The target is an EthD domain-containing protein from Corynespora cassiicola Philippines, and the sequence shown may be just one domain of it. The site consists mainly of helices, with some loop residues, and is contacted by a 93-residue minibinder. All structures and outcomes here are model predictions, untested by experiment.

Target: MGYTIFAIQTRKSELTPNQFMDYYDNVHIPILKECVGDAFPKKHSRYFVSRQPAEEGKEDKHVPVVFYCKPEEITYDVIAIMEFEDFEAFLRFHEAYDKNPRKAEMDADQASFVDFSKLKAVATEDPHVTER

Starting binder: METEEEKRRRAARNIAEMFEERVRSIEENPEEIEELSEQTGVPPAELLEGTAARIRGALNKYLENDPEFRGEYSEEDVEALVARVLRRAAEAQ

Modelled complex:
Amino acid sequence: MGYTIFAIQTRKSELTPNQFMDYYDNVHIPILKECVGDAFPKKHSRYFVSRQPAEEGKEDKHVPVVFYCKPEEITYDVIAIMEFEDFEAFLRFHEAYDKNPRKAEMDADQASFVDFSKLKAVATEDPHVTER
Amino acid sequence: METEEEKRRRAARNIAEMFEERVRSIEENPEEIEELSEQTGVPPAELLEGTAARIRGALNKYLENDPEFRGEYSEEDVEALVARVLRRAAEAQ
């Protein structure tokens, strides 16, 4: 009975994971809330990929903690999850963003820390949950 | 384990460093803003003006609210970064 969007985002190459997380939480989220007001999603969750310092000399200085793949296969840094009450709430968010007089500022803000060329966003089905 | 105060101070330093690198990247890689303009549909000058507004807004917020940040960064430092971005915006018009 809700509407959920996953945004799969990659940090700009010059940033560390800590810089990426700090900007997202302390700069981007506040400006997004300010600009879209009541259209902001009911819940905005960020699941940052855990990364550890690599051995010296490696191109990727922050290696993801992986279990079933090679580290280089994980190129994203966060799954951001926006939960809306329903599809119409998502449409209000989308319109509030796209028609915002501050759209240029919001896009510039996201471009300060996200690699736009790798950004992916997808709607999901309702969550299927099993509890212990 | 970092206290909440320590986390906030680390975040402020990280964000200031990110903006400094962002400004340098804008100056050194002029094609980047053109590509972003194509991806967003926003003219390059407007994106640069937006960047300047974000730098000013975010760093001034820390100057107002974080006494230790005020000891490490000044309003003059913020405006110097902003001026570099706005010069590029004027050139893009």

What does Asn14Thr/Leu36Trp do to the starting design? Binder Asn14 touches target Gln19 and hydrogen-bonds to target Asp22, while Leu36 rests on target Ala111 and Phe116. The pair is predicted to be severely damaging, leaving no reliable bound structure. Tryptophan may be too bulky, but either mutation could be responsible.

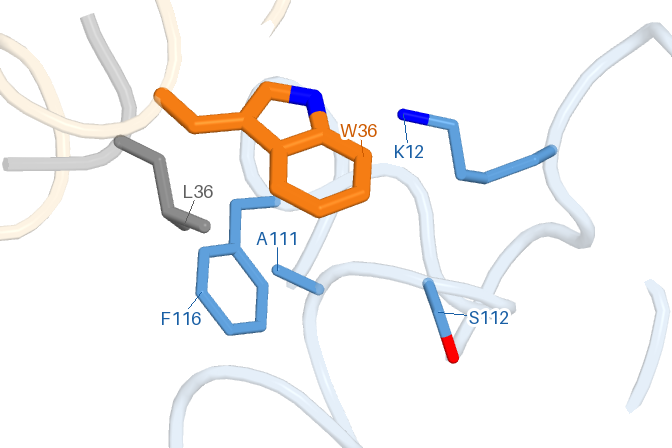
Leu36Trp near target Ala111 and Phe116, with the old side chain gray, the new one orange and target residues blue. Only one of the repeated predictions is pictured each time, with dashes for its possible hydrogen bonds; the text goes by what most predictions agree on, which may be fewer bonds.

How does Met18Phe/Thr51Ile fare? Met18 lies against target Leu15, Gln19 and Tyr23; Thr51 only grazes target Ala108. Affinity is expected to fall sharply, and the binder cannot be placed with confidence. A rigid ring may not fit where flexible methionine does.

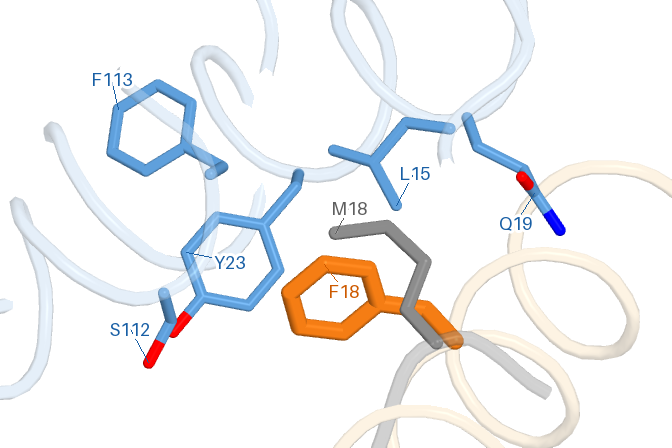
Met18Phe near target Leu15, Gln19 and Tyr23.

What about Gly50Ala, in the binder's third helix? Gly50 hardly reaches target Ala104, Glu105 and Ala108. This mutation is predicted to boost binding, giving the best design so far. The added methyl packs against Ala104 and Glu105, probably filling a small gap and steadying the helix, although binder Arg54 loses its salt bridge to Glu105.

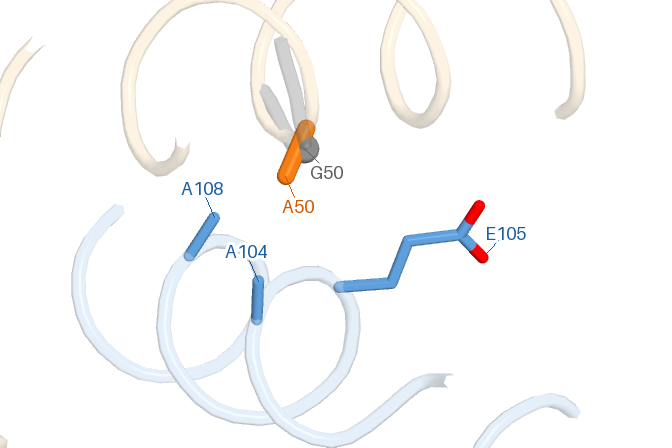
Gly50Ala beside target Ala104, Glu105 and Ala108.

With Ala50 in place, what follows from Phe19Tyr/Ala58Val? Phe19 contacts target Tyr23, and Ala58 meets target Val27. The pair is predicted to be advantageous and is carried forward. Tyr19 adds a hydrogen bond to Tyr23, and Val58 offers Val27 more nonpolar surface; either could explain the gain.

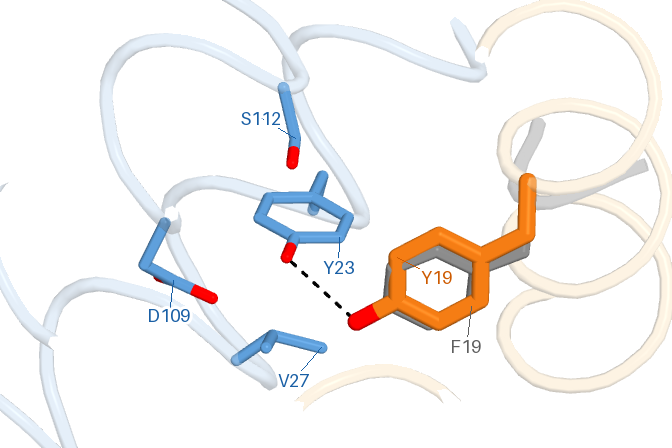
Phe19Tyr near target Tyr23 and Val27.

How does the interface respond to Met18Ser/Glu32Ala? Met18 now touches target Leu15, Tyr23 and Ser112, and Glu32 forms a salt bridge with target Lys12. Binding is predicted to diminish greatly. Ser18 reaches only target Gln19 and Ala32 makes no lasting contact, so lost packing and lost charge pairing may both matter.

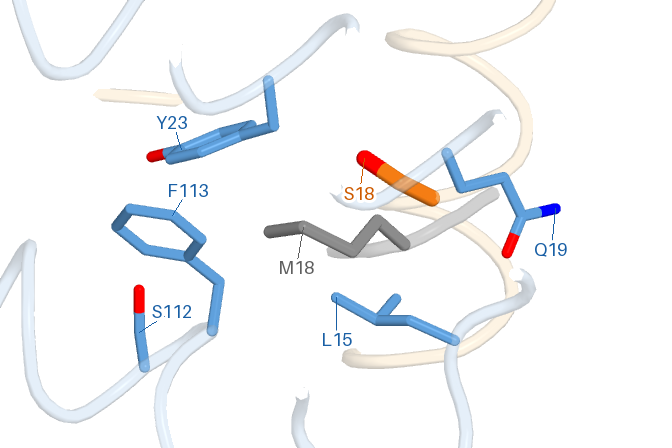
Met18Ser near target Leu15, Gln19, Tyr23 and Ser112.

What is the effect of Arg22Gln/Glu46Ser? Arg22 leans on target Ser112, close to the like charge of target Lys12, and Glu46 lies on target Ala104. A large reduction in affinity is expected. Gln22 keeps the Ser112 contact, but Ser46 nearly loses Ala104 and binder Met18 leaves Ser112. The lost packing may outweigh any relief from repulsion.

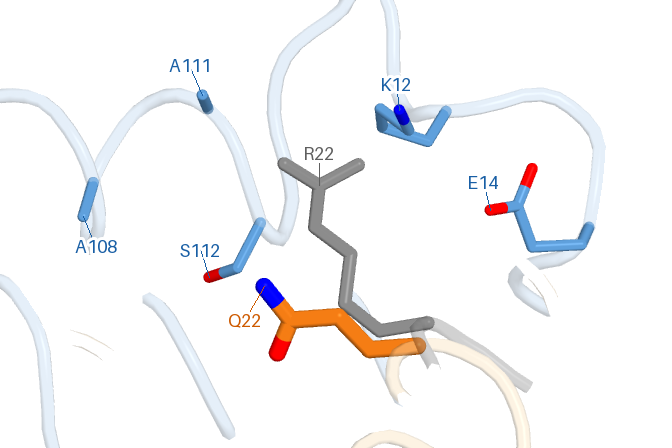
Arg22Gln near target Lys12 and Ser112.

Where does Tyr19Lys/Glu21Met lead? Tyr19 packs and hydrogen-bonds with target Tyr23, while Glu21 just brushes target Glu14. The pair is expected to enhance affinity, making this the best design so far. Lys19 keeps both interactions, Met21 settles against Glu14, and binder Met18 trades target Ser112 for Gln19 and Phe113. Removing an acid beside Glu14 plausibly helps, though neither mutation is tested alone.

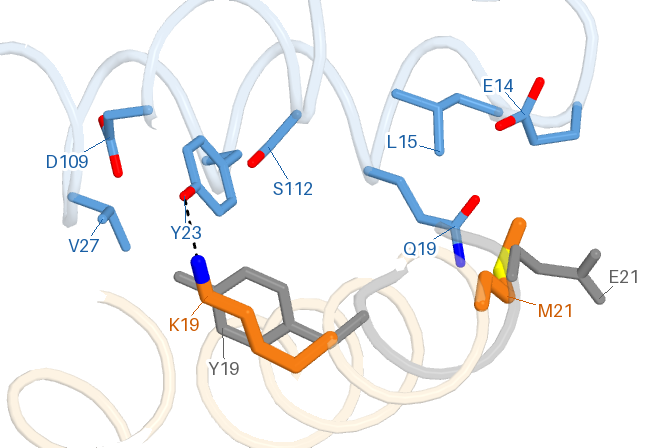
Tyr19Lys/Glu21Met with target Glu14 and Tyr23.

Does Gln39Asp change anything? Gln39 sits against target Phe116. The mutation is predicted to be tolerated, with no gain, and is not kept. The shorter aspartate scarcely reaches the ring, suggesting that this contact contributes little.

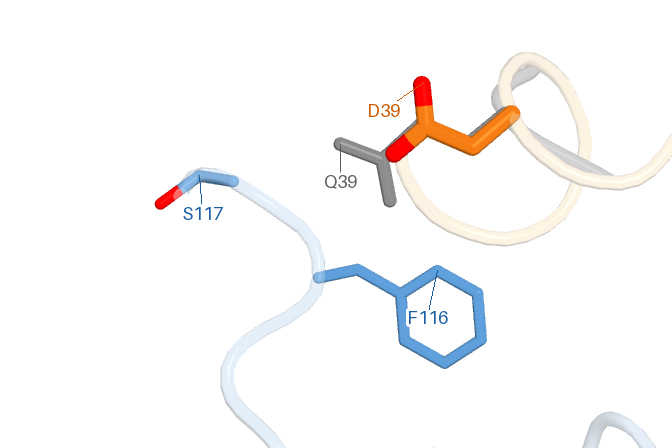
Gln39Asp beside target Phe116 and Ser117.

What comes of Ala11Val/Asn14Asp? Ala11 touches target Asp22, to which Asn14 hydrogen-bonds. Predicted binding is essentially unchanged, so neither is adopted. Val11 additionally reaches target Asn26, while Asp14 loses the hydrogen bond and puts a like charge beside Asp22. The effects may cancel, or both may be small.

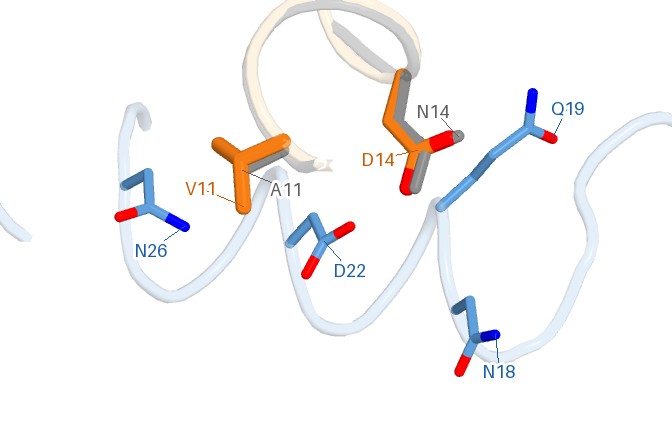
Ala11Val/Asn14Asp near target Gln19, Asp22 and Asn26.

How does Glu32Asp/Ala50Val compare? Glu32 pairs with target Lys12, and Ala50 fits against target Ala104 and Glu105. This design is predicted to diminish binding. Asp32 no longer holds Lys12, presumably being too short. Val50 retains its neighbors, but binder Thr40 loses contact with target Lys103 and Phe116, which could reflect crowding.

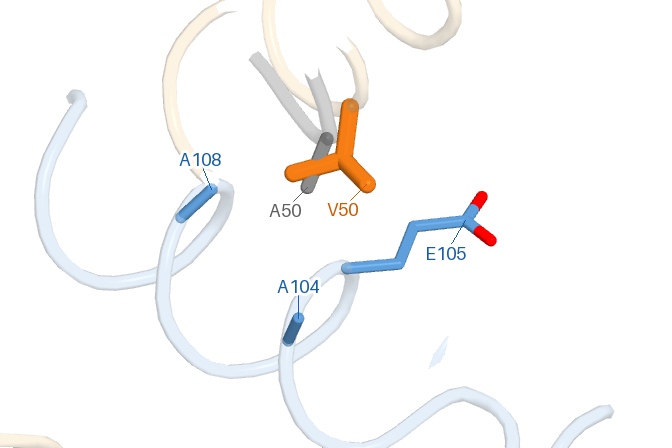
Ala50Val beside target Ala104, Glu105 and Ala108.

What happens with Asn14His alone? Asn14 contacts target Gln19 and hydrogen-bonds to target Asp22. Histidine is predicted to be tolerated but no better, so asparagine stays. It preserves both interactions, which probably explains the tie, and also touches target Asn18.

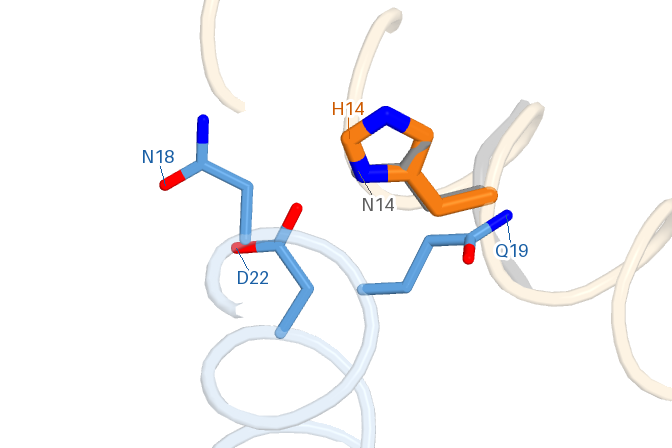
Asn14His near target Asn18, Gln19 and Asp22.

And Ile15His/Leu47Tyr? Ile15 covers target Tyr23 and Val27, whereas Leu47 only skims target Ala104, Asp107 and Ala108. The pair is expected to reduce affinity. His15 hydrogen-bonds to target Asp22 and Tyr47 packs on Asp107 and Ala108, yet His15 misses Tyr23 and binder Ala11, Asn14 and Met18 each lose packing. The new contacts seem not to repay those losses.

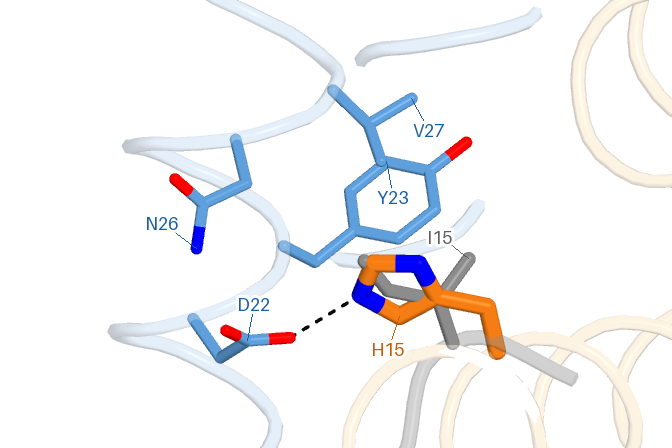
Ile15His near target Asp22, Tyr23 and Val27.

What would Ile15Thr/Lys19Tyr do? Ile15 spans target Tyr23 and Val27, and Lys19 packs and hydrogen-bonds with Tyr23. The predicted effect is neutral, and the pair is not retained. Thr15 gives up Val27, but both new residues still engage Tyr23, perhaps the more important partner.

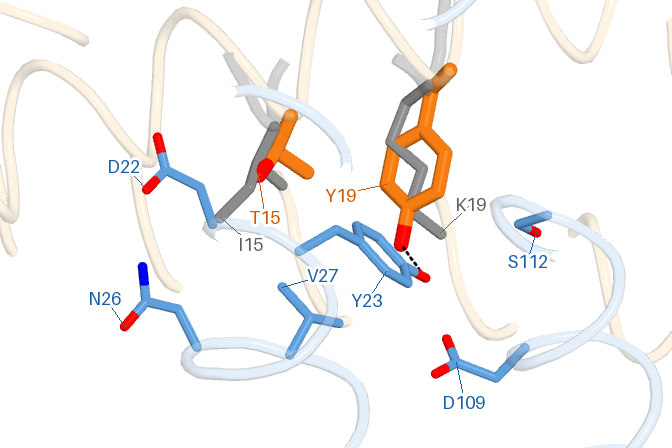
Ile15Thr/Lys19Tyr near target Tyr23 and Val27.

How does Gln39Leu/Arg54Thr turn out? Gln39 touches target Phe116. Arg54 stretches along target Ile31, Glu105 and Asp109, forming a salt bridge with Asp109 despite nearby target Arg102. The pair is predicted to be damaging. Leu39 still meets Phe116, so the likelier cause is Thr54, which lacks the charge and only grazes arginine's partners.

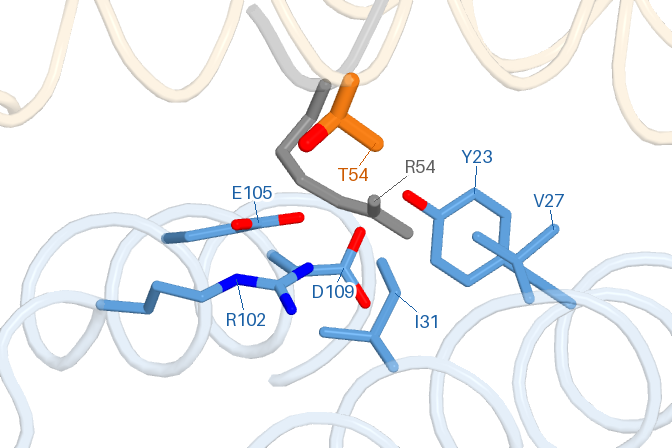
Arg54Thr near target Ile31, Glu105 and Asp109.

What if Ala50Gly/Val58Ala restores two starting residues? Ala50 contacts target Ala104 and Glu105, and Val58 contacts target Val27. Affinity is expected to drop steeply. Neither smaller residue keeps a stable contact, the binder shifts, and its Met18 and Lys19 lose packing. These third-helix contacts appear to help seat the first helix too.

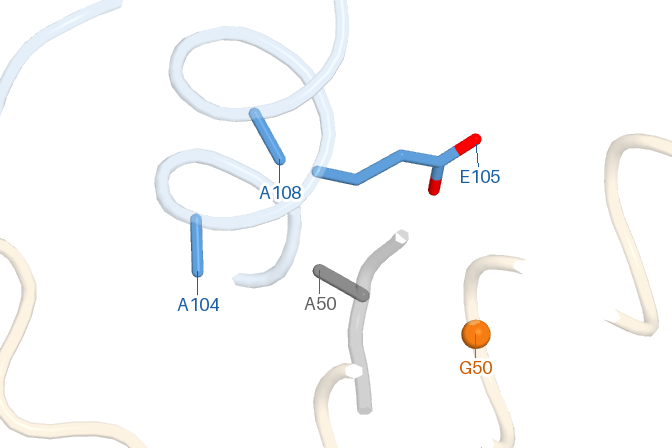
Ala50Gly beside target Ala104, Glu105 and Ala108.

What results from Lys19Glu/Arg22Val? Lys19 packs and hydrogen-bonds with target Tyr23; Arg22 touches target Ser112 near Lys12. The combination is predicted to be highly damaging. Val22 keeps Ser112, but Glu19 and binder Ile15 both lose their packing on Tyr23. An acid may be unwelcome near target Asp109, though the loss of Arg22 could also matter.

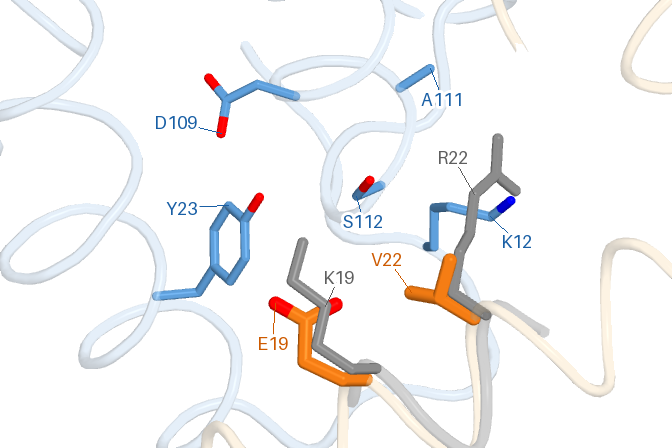
Lys19Glu/Arg22Val near target Lys12, Tyr23, Asp109 and Ser112.

How does Ala50His/Arg54Val perform? Ala50 meets target Ala104 and Glu105, while Arg54 packs on target Ile31, Glu105 and Asp109 and pairs with Asp109's charge. Binding is predicted to diminish markedly. Val54 loses Ile31 and the salt bridge, and His50, despite keeping its neighbors, may be too large.

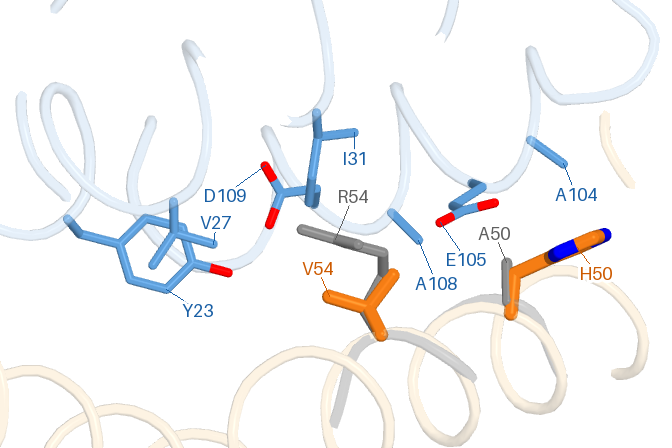
Ala50His/Arg54Val near target Ile31, Ala104, Glu105 and Asp109.

What does Asn14Leu/Leu47Glu bring? Asn14 touches target Gln19 and hydrogen-bonds to target Asp22; Leu47 lightly contacts target Ala104, Asp107 and Ala108. Affinity is expected to be far lower, with no dependable complex to inspect. Leucine may suit its polar surroundings poorly, or Glu47 may repel Asp107.

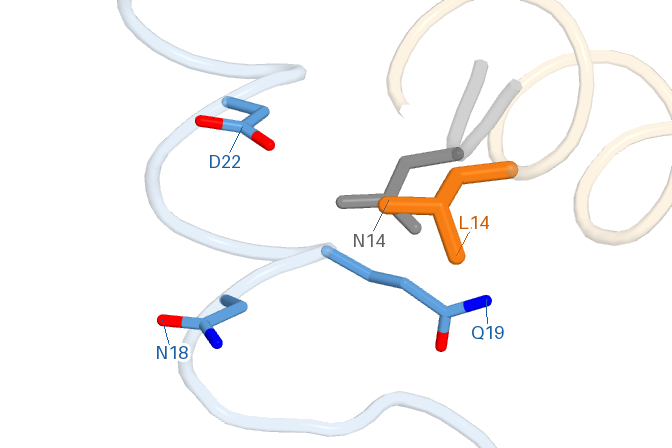
Asn14Leu near target Asn18, Gln19 and Asp22.

What is the result of Met18Arg/Arg54Ala? Met18 nestles among target Leu15, Gln19, Tyr23 and Phe113, and Arg54 packs on target Ile31 and Glu105 and forms a salt bridge with target Asp109. Severe damage is predicted, and no credible binding mode emerges. Putting a charge in a largely nonpolar patch and removing arginine's contacts could each contribute.

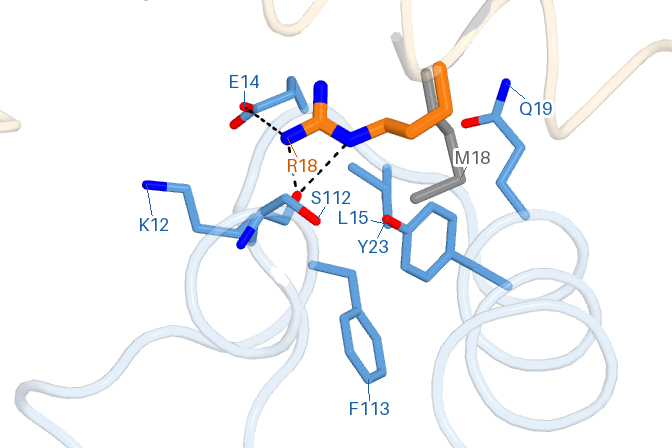
Met18Arg near target Leu15, Gln19, Tyr23 and Phe113.

The best design overall carries Phe19Lys/Glu21Met/Gly50Ala/Ala58Val. It is predicted to bind far better than the start, with a confidently modelled interface.

Final binder: METEEEKRRRAARNIAEMKEMRVRSIEENPEEIEELSEQTGVPPAELLEATAARIRGVLNKYLENDPEFRGEYSEEDVEALVARVLRRAAEAQ

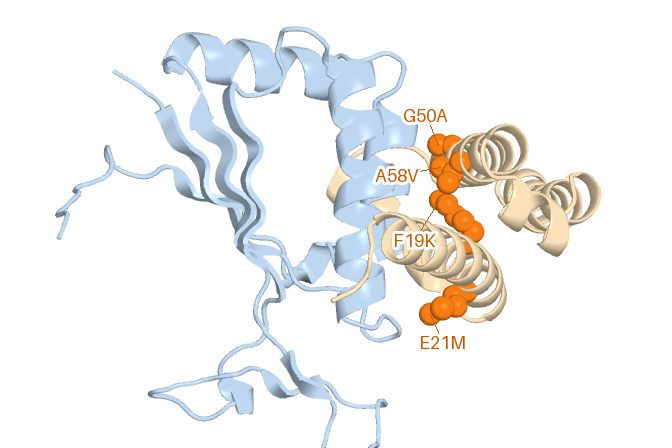
The final complex, with the target pale blue, the binder pale orange and side chains that differ from the start as orange spheres.

For this target, the predictions favor a flexible nonpolar methionine at binder position 18, against target Leu15, Tyr23 and Phe113, and a long, positive arginine at 54, reaching target Ile31, Glu105 and Asp109. They favor alanine at 50 against target Ala104 and Glu105, the only gain traced to a single mutation. The other preferences come from paired changes: lysine or tyrosine at 19 to pack and hydrogen-bond with target Tyr23, methionine at 21 beside target Glu14, valine at 58 on target Val27, and glutamate at 32, long enough to reach target Lys12.

The predictions allow some latitude at binder positions 11 and 39, and at 14 for asparagine, histidine or aspartate, while position 15 appears to need its contact with target Tyr23. They argue against replacing Met18 or Arg54, glycine or bulky residues at 50, an acid at 19, and removing Arg22 merely because it lies near a like charge, although most of these warnings rest on mutations made in pairs.